The target is the flagellar motor switch protein FliM from Pseudomonadota.

Target sequence: MGDSILSQAEIDALLNGDSDTKDEPTPGIASDSDIRPYDPNTQRRVVRERLQALEIINERFARQFRMGLFNLLRRSPDITVGAIRIQPYHEFARNLPVPTNLNLIHLKPLRGTGLVVFSPSLVFIAVDNLFGGDGRFPTKVEGREFTHTEQRVINRMLKLALEGYSDAWKAINPLEVEYVRSEMQVKFTNITTSPNDIVVNTPFHVEIGNLTGEFNICLPFSMIEPLRELLVNPPLENSRHEDQNWRDNLGAPGSAL

Starting minibinder sequence: SDDSKIAKLLSNIISIIKLFKEDDDFDDKGKEYLVNYLVSYYKYYFDNDDDLKNIIKALFDAL

Here is the predicted structure of the unmutated complex.
Amino acid sequence: MGDSILSQAEIDALLNGDSDTKDEPTPGIASDSDIRPYDPNTQRRVVRERLQALEIINERFARQFRMGLFNLLRRSPDITVGAIRIQPYHEFARNLPVPTNLNLIHLKPLRGTGLVVFSPSLVFIAVDNLFGGDGRFPTKVEGREFTHTEQRVINRMLKLALEGYSDAWKAINPLEVEYVRSEMQVKFTNITTSPNDIVVNTPFHVEIGNLTGEFNICLPFSMIEPLRELLVNPPLENSRHEDQNWRDNLGAPGSAL
Amino acid sequence: SDDSKIAKLLSNIISIIKLFKEDDDFDDKGKEYLVNYLVSYYKYYFDNDDDLKNIIKALFDAL
């Protein structure tokens, strides 16, 4: 029975789920931590926080990847960053097209494995534009594996994506983005221990002319959890508003301080 | 004109060959796969697949 109090207290504090720890033994100690809207009906305030720095990272990544794709394809794509989705892994995995291109990555020194997932439609855009198509000779990838030639195009896009992702993290928290391997079926990726484990999934939409394609960057929440405070409160961007205020404060009454 | 279309196609093929040859691991098998892919992709513009294949192989040898 030893240590049960310490372990149970840690678990209960993290989950904030059991009402018996909330009802009596917790004094109103969380006086400042109660500043967030506390709603017993939601119970999952940790996963409800915005990952503002990750949104900034994703926008920087999209700009870097767009430049890389422009150099590769000789056409300027539009890349739109979709809303970050915090969801169970089985939801993410169930919605993927079959076949797909799944690339396992590490973000050193973080632990765990992420995914960069290219849809068949994105591969089609890359091949069609690279081979000088105008959409009249579409590459058909429906219901088949990618060819060796198509895989080489995918590998060049992946290299650009991983370089852009690494560069996007530098302003917030430098990470070494490392390629692990590729899979064609999500069941062989196993980036979580349970299908109920939470992942952070960012969809990206790529458009060239009238052609559209998608890709996703999917990270286990446990991978980025050590950076949670940094990701919720992005540095440096907020300080620009306060630079504007210093001029207004030059005439402040000296007696106020 | 047909001449302008063929010149553009050949220019595209040349650019693709140069791009793939930049890969460090591009070998004779990779070349064979690319040649077959290019033939399949561009055969709409040529009457004979063997002629297209020979043109692409000649471009490989020149580059």

All structures and outcomes described here are computed, and none is measured.

The first step, Y42F+Y45D+D51E, leaves predicted affinity about unchanged. In binder helix 2, Phe42 lacks the hydroxyl for a hydrogen bond to the backbone of target Phe131, while Asp45 gains a salt bridge with target Arg136. Loss and gain may offset each other, although the pose also shifts. Position 51, in helix 3, makes no lasting contact. The starting design remains the running best.

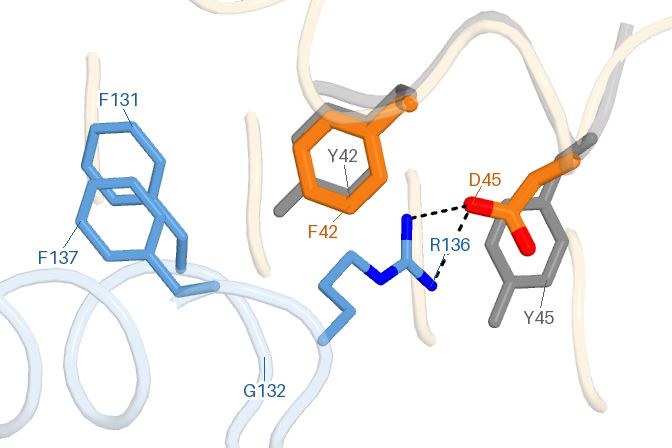
Y45D and Y42F near target Phe131 and Arg136, with old side chains gray, new ones orange and target residues blue. Throughout, dashed lines are the polar contacts of just the one model drawn; the description keeps to bonds found in a majority of the models.

L19T+F26N is strongly disfavored by the calculation. Leu19, in binder helix 1, rests against target Leu72, Leu130 and Arg156; the smaller, polar threonine keeps only a backbone hydrogen bond to Arg156. In the following binder loop, Asn26 merely grazes target Arg152, and Asp25 loses its salt bridge to that arginine. Reduced nonpolar contact at both sites probably contributes.

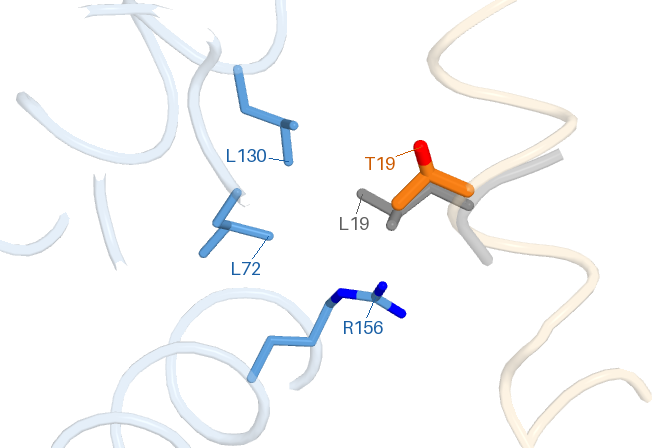
L19T beside target Leu72, Leu130 and Arg156.

With I16K+L19I+D23S, predicted affinity decreases sharply. Lysine brings a charge to where binder Ile16, in helix 1, meets target Phe131, and serine cannot replace the salt bridges from loop residue Asp23 to target Arg152 and Arg156. Isoleucine also reshapes position 19. Any of these could matter, but the variant cannot be placed reliably.

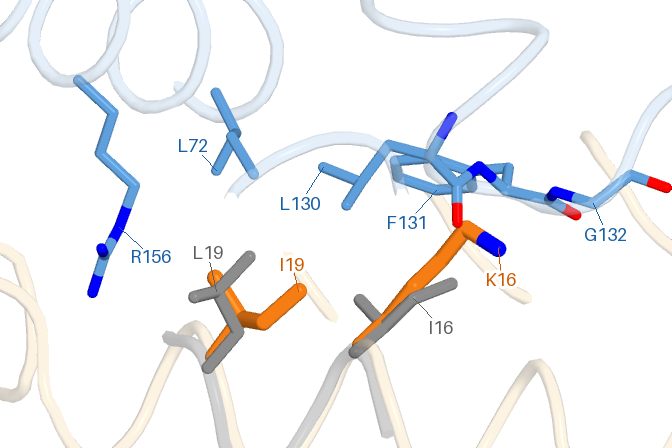
I16K and L19I, overlaid on the earlier pose, near target Leu72, Leu130 and Phe131.

Y37E+L38I+Y44L is predicted to bind much worse. Tyr37, in binder helix 2, lies against target Val127, Phe131, Thr147, Thr149 and Glu150, and hydrogen-bonds to Glu150. Glutamate bonds to both threonines but surrenders most of this packing, apparently a poor exchange. Binder Ile38 also retains little contact with Phe131, and Leu44 loses a faint contact with target Phe137.

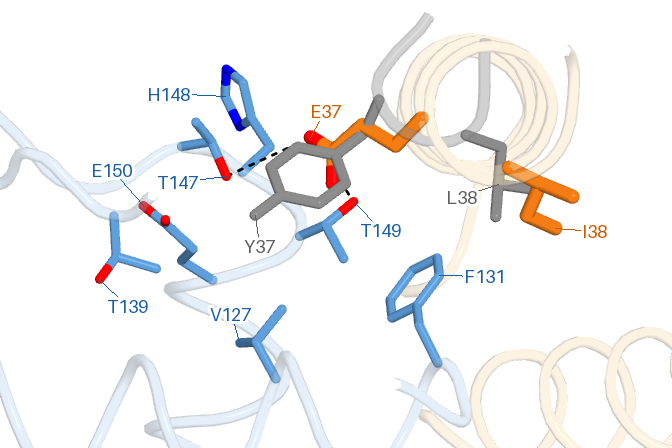
Y37E and L38I among target Val127, Phe131, Thr147, Thr149 and Glu150.

The predicted effect of F20M+L34M+Y44Q is negative. In binder helix 1, Met20 still meets target Arg152 but lacks the phenylalanine's packing with target Thr149, which Met34 in helix 2 now covers. Binder Gln44 reaches target Phe137. Elsewhere, binder Leu19 leaves target Leu72, and binder Glu22 loses its salt bridge with target Arg156. These losses seem to outweigh several packing gains.

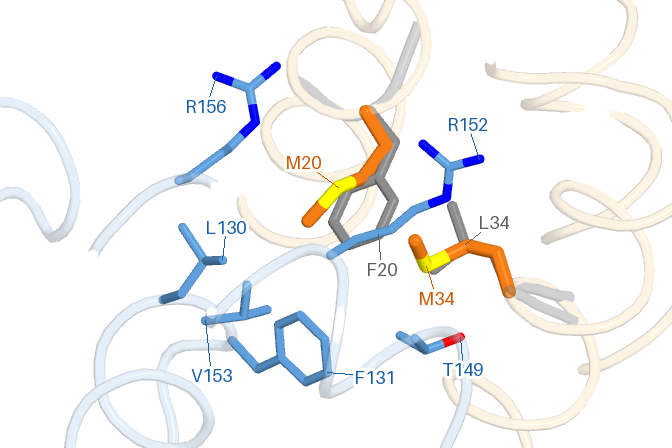
F20M and L34M near target Thr149 and Arg152.

The calculation is about neutral toward L19M+Y33N. Binder Met19 reproduces the leucine's contacts, as suits a flexible nonpolar side chain. In helix 2, Asn33 stays against target His148 without the tyrosine's hydrogen bond to it, suggesting that this bond is dispensable. Neither substitution is kept.

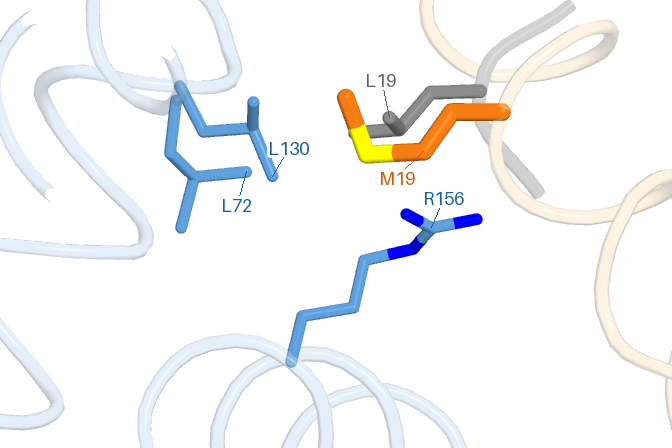
L19M with target Leu72, Leu130 and Arg156.

N12Q+L19I+F20W has a large negative predicted effect. Among these helix 1 residues, Gln12 only brushes the target, while Trp20 extends onto target Leu130, Phe131 and Val153. However, Ile19 loses target Leu72 and Leu130, and binder Asp25 and Phe26 each give up an interaction with target Arg152. The bulky tryptophan may disturb its neighbors, or isoleucine may fit poorly.

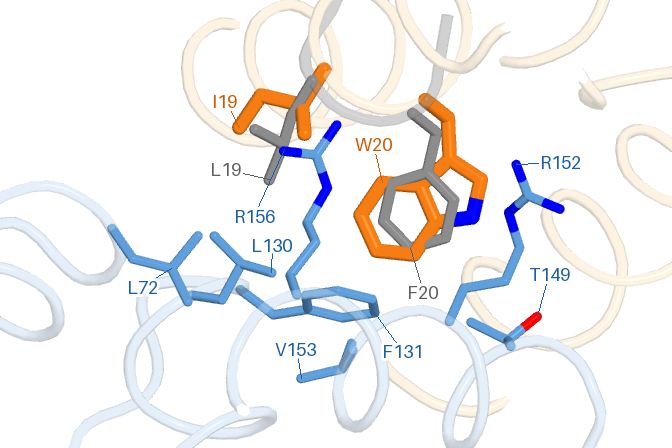
F20W and L19I facing target Leu72, Leu130, Phe131 and Arg152.

Predicted affinity decreases steeply for E22Q+L34I+Y37G, and no dependable bound structure emerges. Glycine removes the broadly packed ring of binder Tyr37 and may destabilize helix 2. Gln22, in helix 1, lacks the charge that pairs with target Arg156, and Ile34 adds branching near a backbone hydrogen bond to target Thr149. Their contributions cannot be separated.

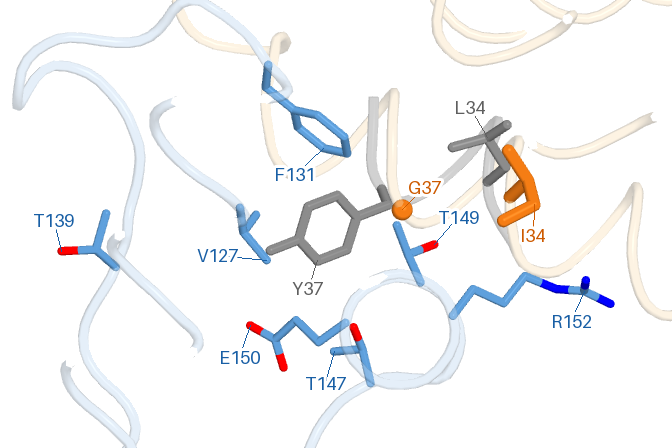
Y37G and L34I near target Val127, Phe131, Thr149 and Glu150.

The step D25A+F26D+Y41I is disfavored by the calculation. Both binder loop positions let go of target Arg152, removing a salt bridge, a backbone hydrogen bond and aromatic packing. In helix 2, Ile41 maintains contact with target Phe131 but cannot supply the tyrosine's hydrogen bond to target Asp128. Either site could account for the decline.

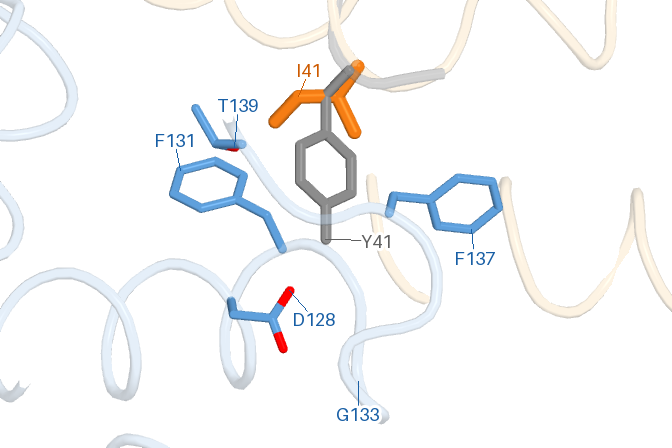
Y41I beside target Asp128, Phe131 and Phe137.

F20Y+Y33W is predicted to bind far worse. An added hydroxyl may be hard to accommodate where binder Phe20 meets target Thr149 and Arg152, or binder Trp33 may be too large beside target His148. The variant's placement is too uncertain for contacts to settle the question.

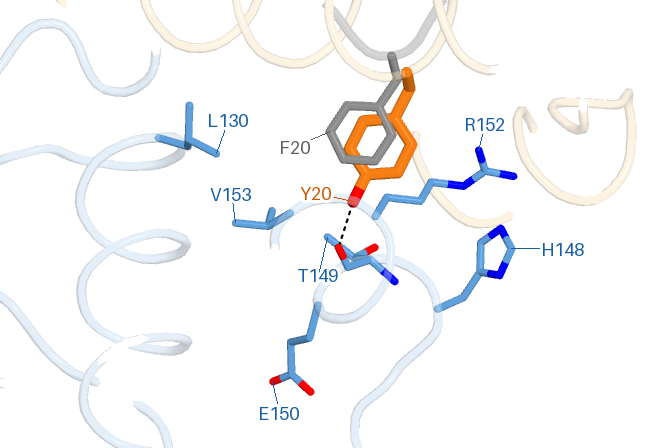
F20Y near target Thr149, Arg152 and Val153.

L19M+Y45H makes little difference to predicted affinity. Binder Met19 holds target Leu130 and Arg156, though this time not Leu72, and His45 forfeits only a marginal contact with target Arg136. Methionine again appears tolerated, and the starting design is still the running best.

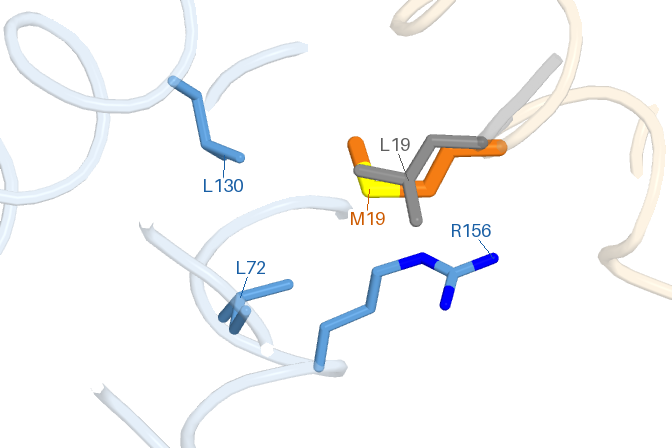
L19M alongside target Leu72, Leu130 and Arg156.

For S15A+F26L+Y45W, the predicted effect is negative. Ala15, in binder helix 1, loses a glancing contact with target Arg74, while Leu26 still lies against target Arg152 and Trp45 gains packing with target Arg136. The contacts do not explain the decline, although Arg152 may prefer an aromatic partner at binder position 26.

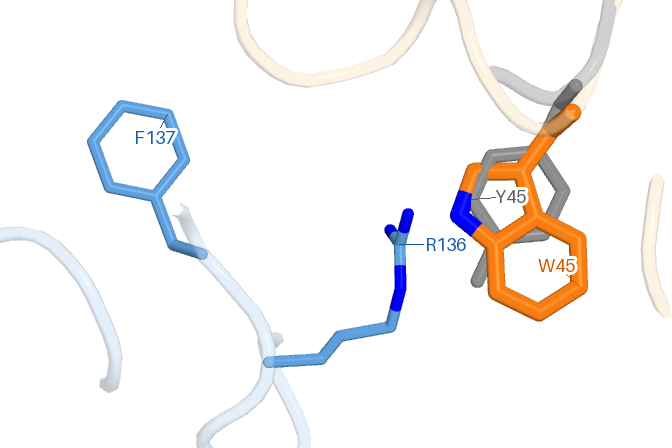
Y45W next to target Arg136 and Phe137.

I16F+Y42L+Y44L is predicted to bind worse. Binder Phe16 spreads over target Leu130, Phe131, Thr149 and Val153, but neighboring Leu19 loses target Leu72 and Leu130, possibly through crowding. Binder Leu42 no longer bonds to the Phe131 backbone. New contacts from binder Leu44 to target Arg136 and Phe137 apparently fail to compensate.

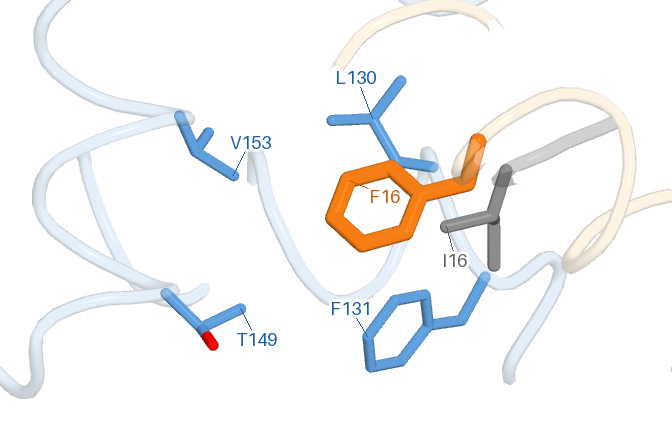
I16F among target Leu130, Phe131, Thr149 and Val153.

L38M+Y45D+D61A is favored by the calculation and becomes the running best. Binder Met38 preserves packing with target Phe131, which binder Tyr42 now also presses against. Asp45 turns a marginal contact with target Arg136 into a salt bridge, while position 61, in helix 3, stays off the interface. The same bridge accompanies no net gain in the first step, so it may pay off when Tyr42 is retained, but neither step isolates it.

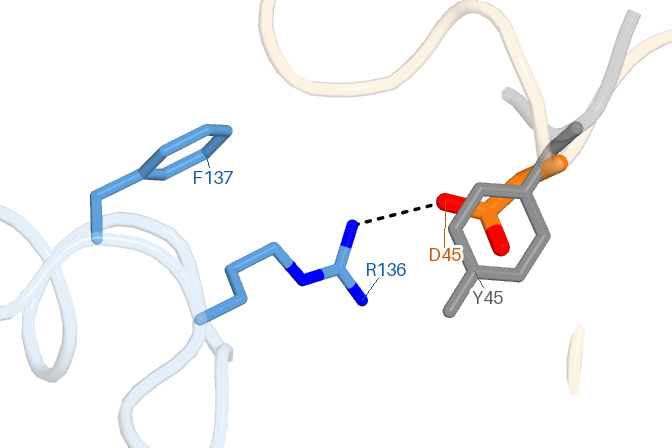
Y45D next to target Arg136 and Phe137.

When I16V+L19F is added, predicted affinity increases, and both substitutions are carried forward. Binder Phe19 keeps the leucine's contacts with target Leu72, Leu130 and Arg156, using a larger, aromatic surface. Val16 gives up Leu130 but stays on target Phe131, where binder Asn12 and Phe20 now also pack. Shrinking one side chain while enlarging its neighbor may seat helix 1 better.

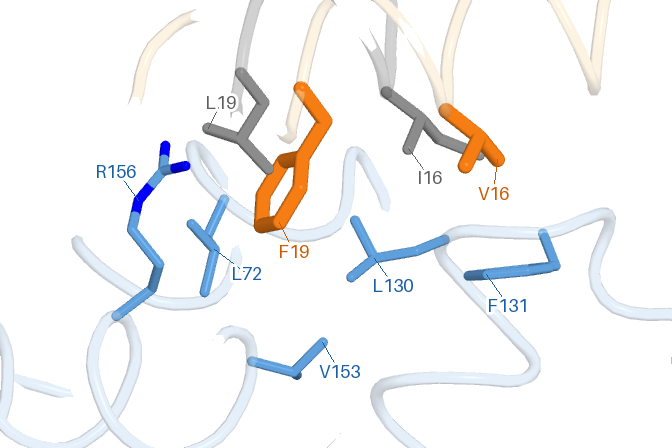
L19F and I16V facing target Leu72, Leu130, Phe131 and Arg156.

K8R+Y33A+L52F is predicted to bind about as well as the running best and is not retained. Binder Ala33 still touches target His148 and makes a backbone hydrogen bond to target Thr149, suggesting that the ring is unnecessary. Positions 8 and 52, in helices 1 and 3, have no persistent target contact before or after.

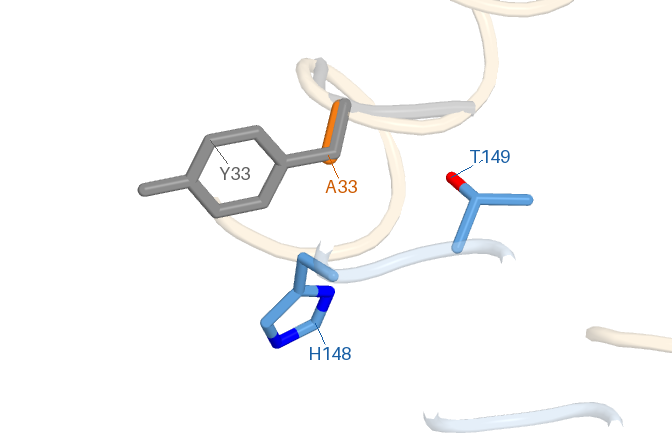
Y33A beside target His148 and Thr149.

The best design overall carries I16V+L19F+L38M+Y45D+D61A. It is predicted to bind far better than the starting design, and its interface is modelled with confidence.

Final sequence: SDDSKIAKLLSNIISVIKFFKEDDDFDDKGKEYLVNYMVSYYKYDFDNDDDLKNIIKALFAAL

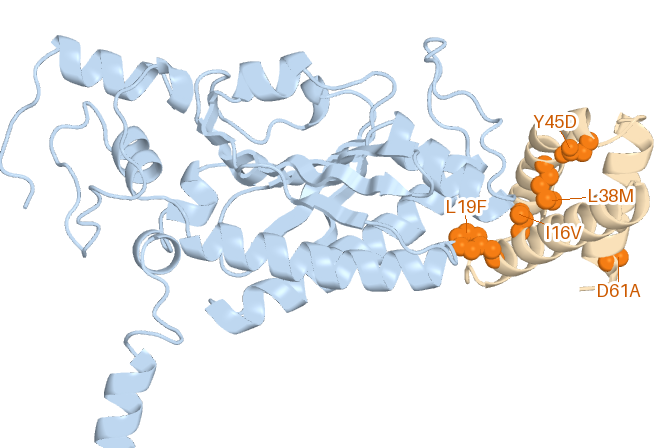
The final complex, with the target pale blue, the binder pale orange and side chains that differ from the start as orange spheres.

Against FliM, the predictions favor a binder that surrounds target Phe131 with nonpolar and aromatic side chains: Val16, Phe20, Tyr37, Met38, Tyr41 and Tyr42. The three tyrosines also hydrogen-bond to target Glu150, Asp128 and the Phe131 backbone, respectively. Binder position 19 suits a sizeable hydrophobic residue reaching target Leu72 and Leu130; leucine and methionine serve, and phenylalanine paired with Val16 fares best. Around this core, the favored design answers target arginines with acids: Glu22 and Asp23 for Arg156, Asp23 and Asp25 for Arg152, and Asp45 for Arg136. Binder Phe26 adds a ring against Arg152, whereas position 33 tolerates small residues.

The calculation disfavors variants with lysine or phenylalanine at binder position 16, threonine or isoleucine at 19, replacements of Phe20, Phe26, Tyr37 or Tyr41, or loss of the acids at 22, 23 and 25. Each of these is tested alongside other substitutions, so the individual cautions remain inferences.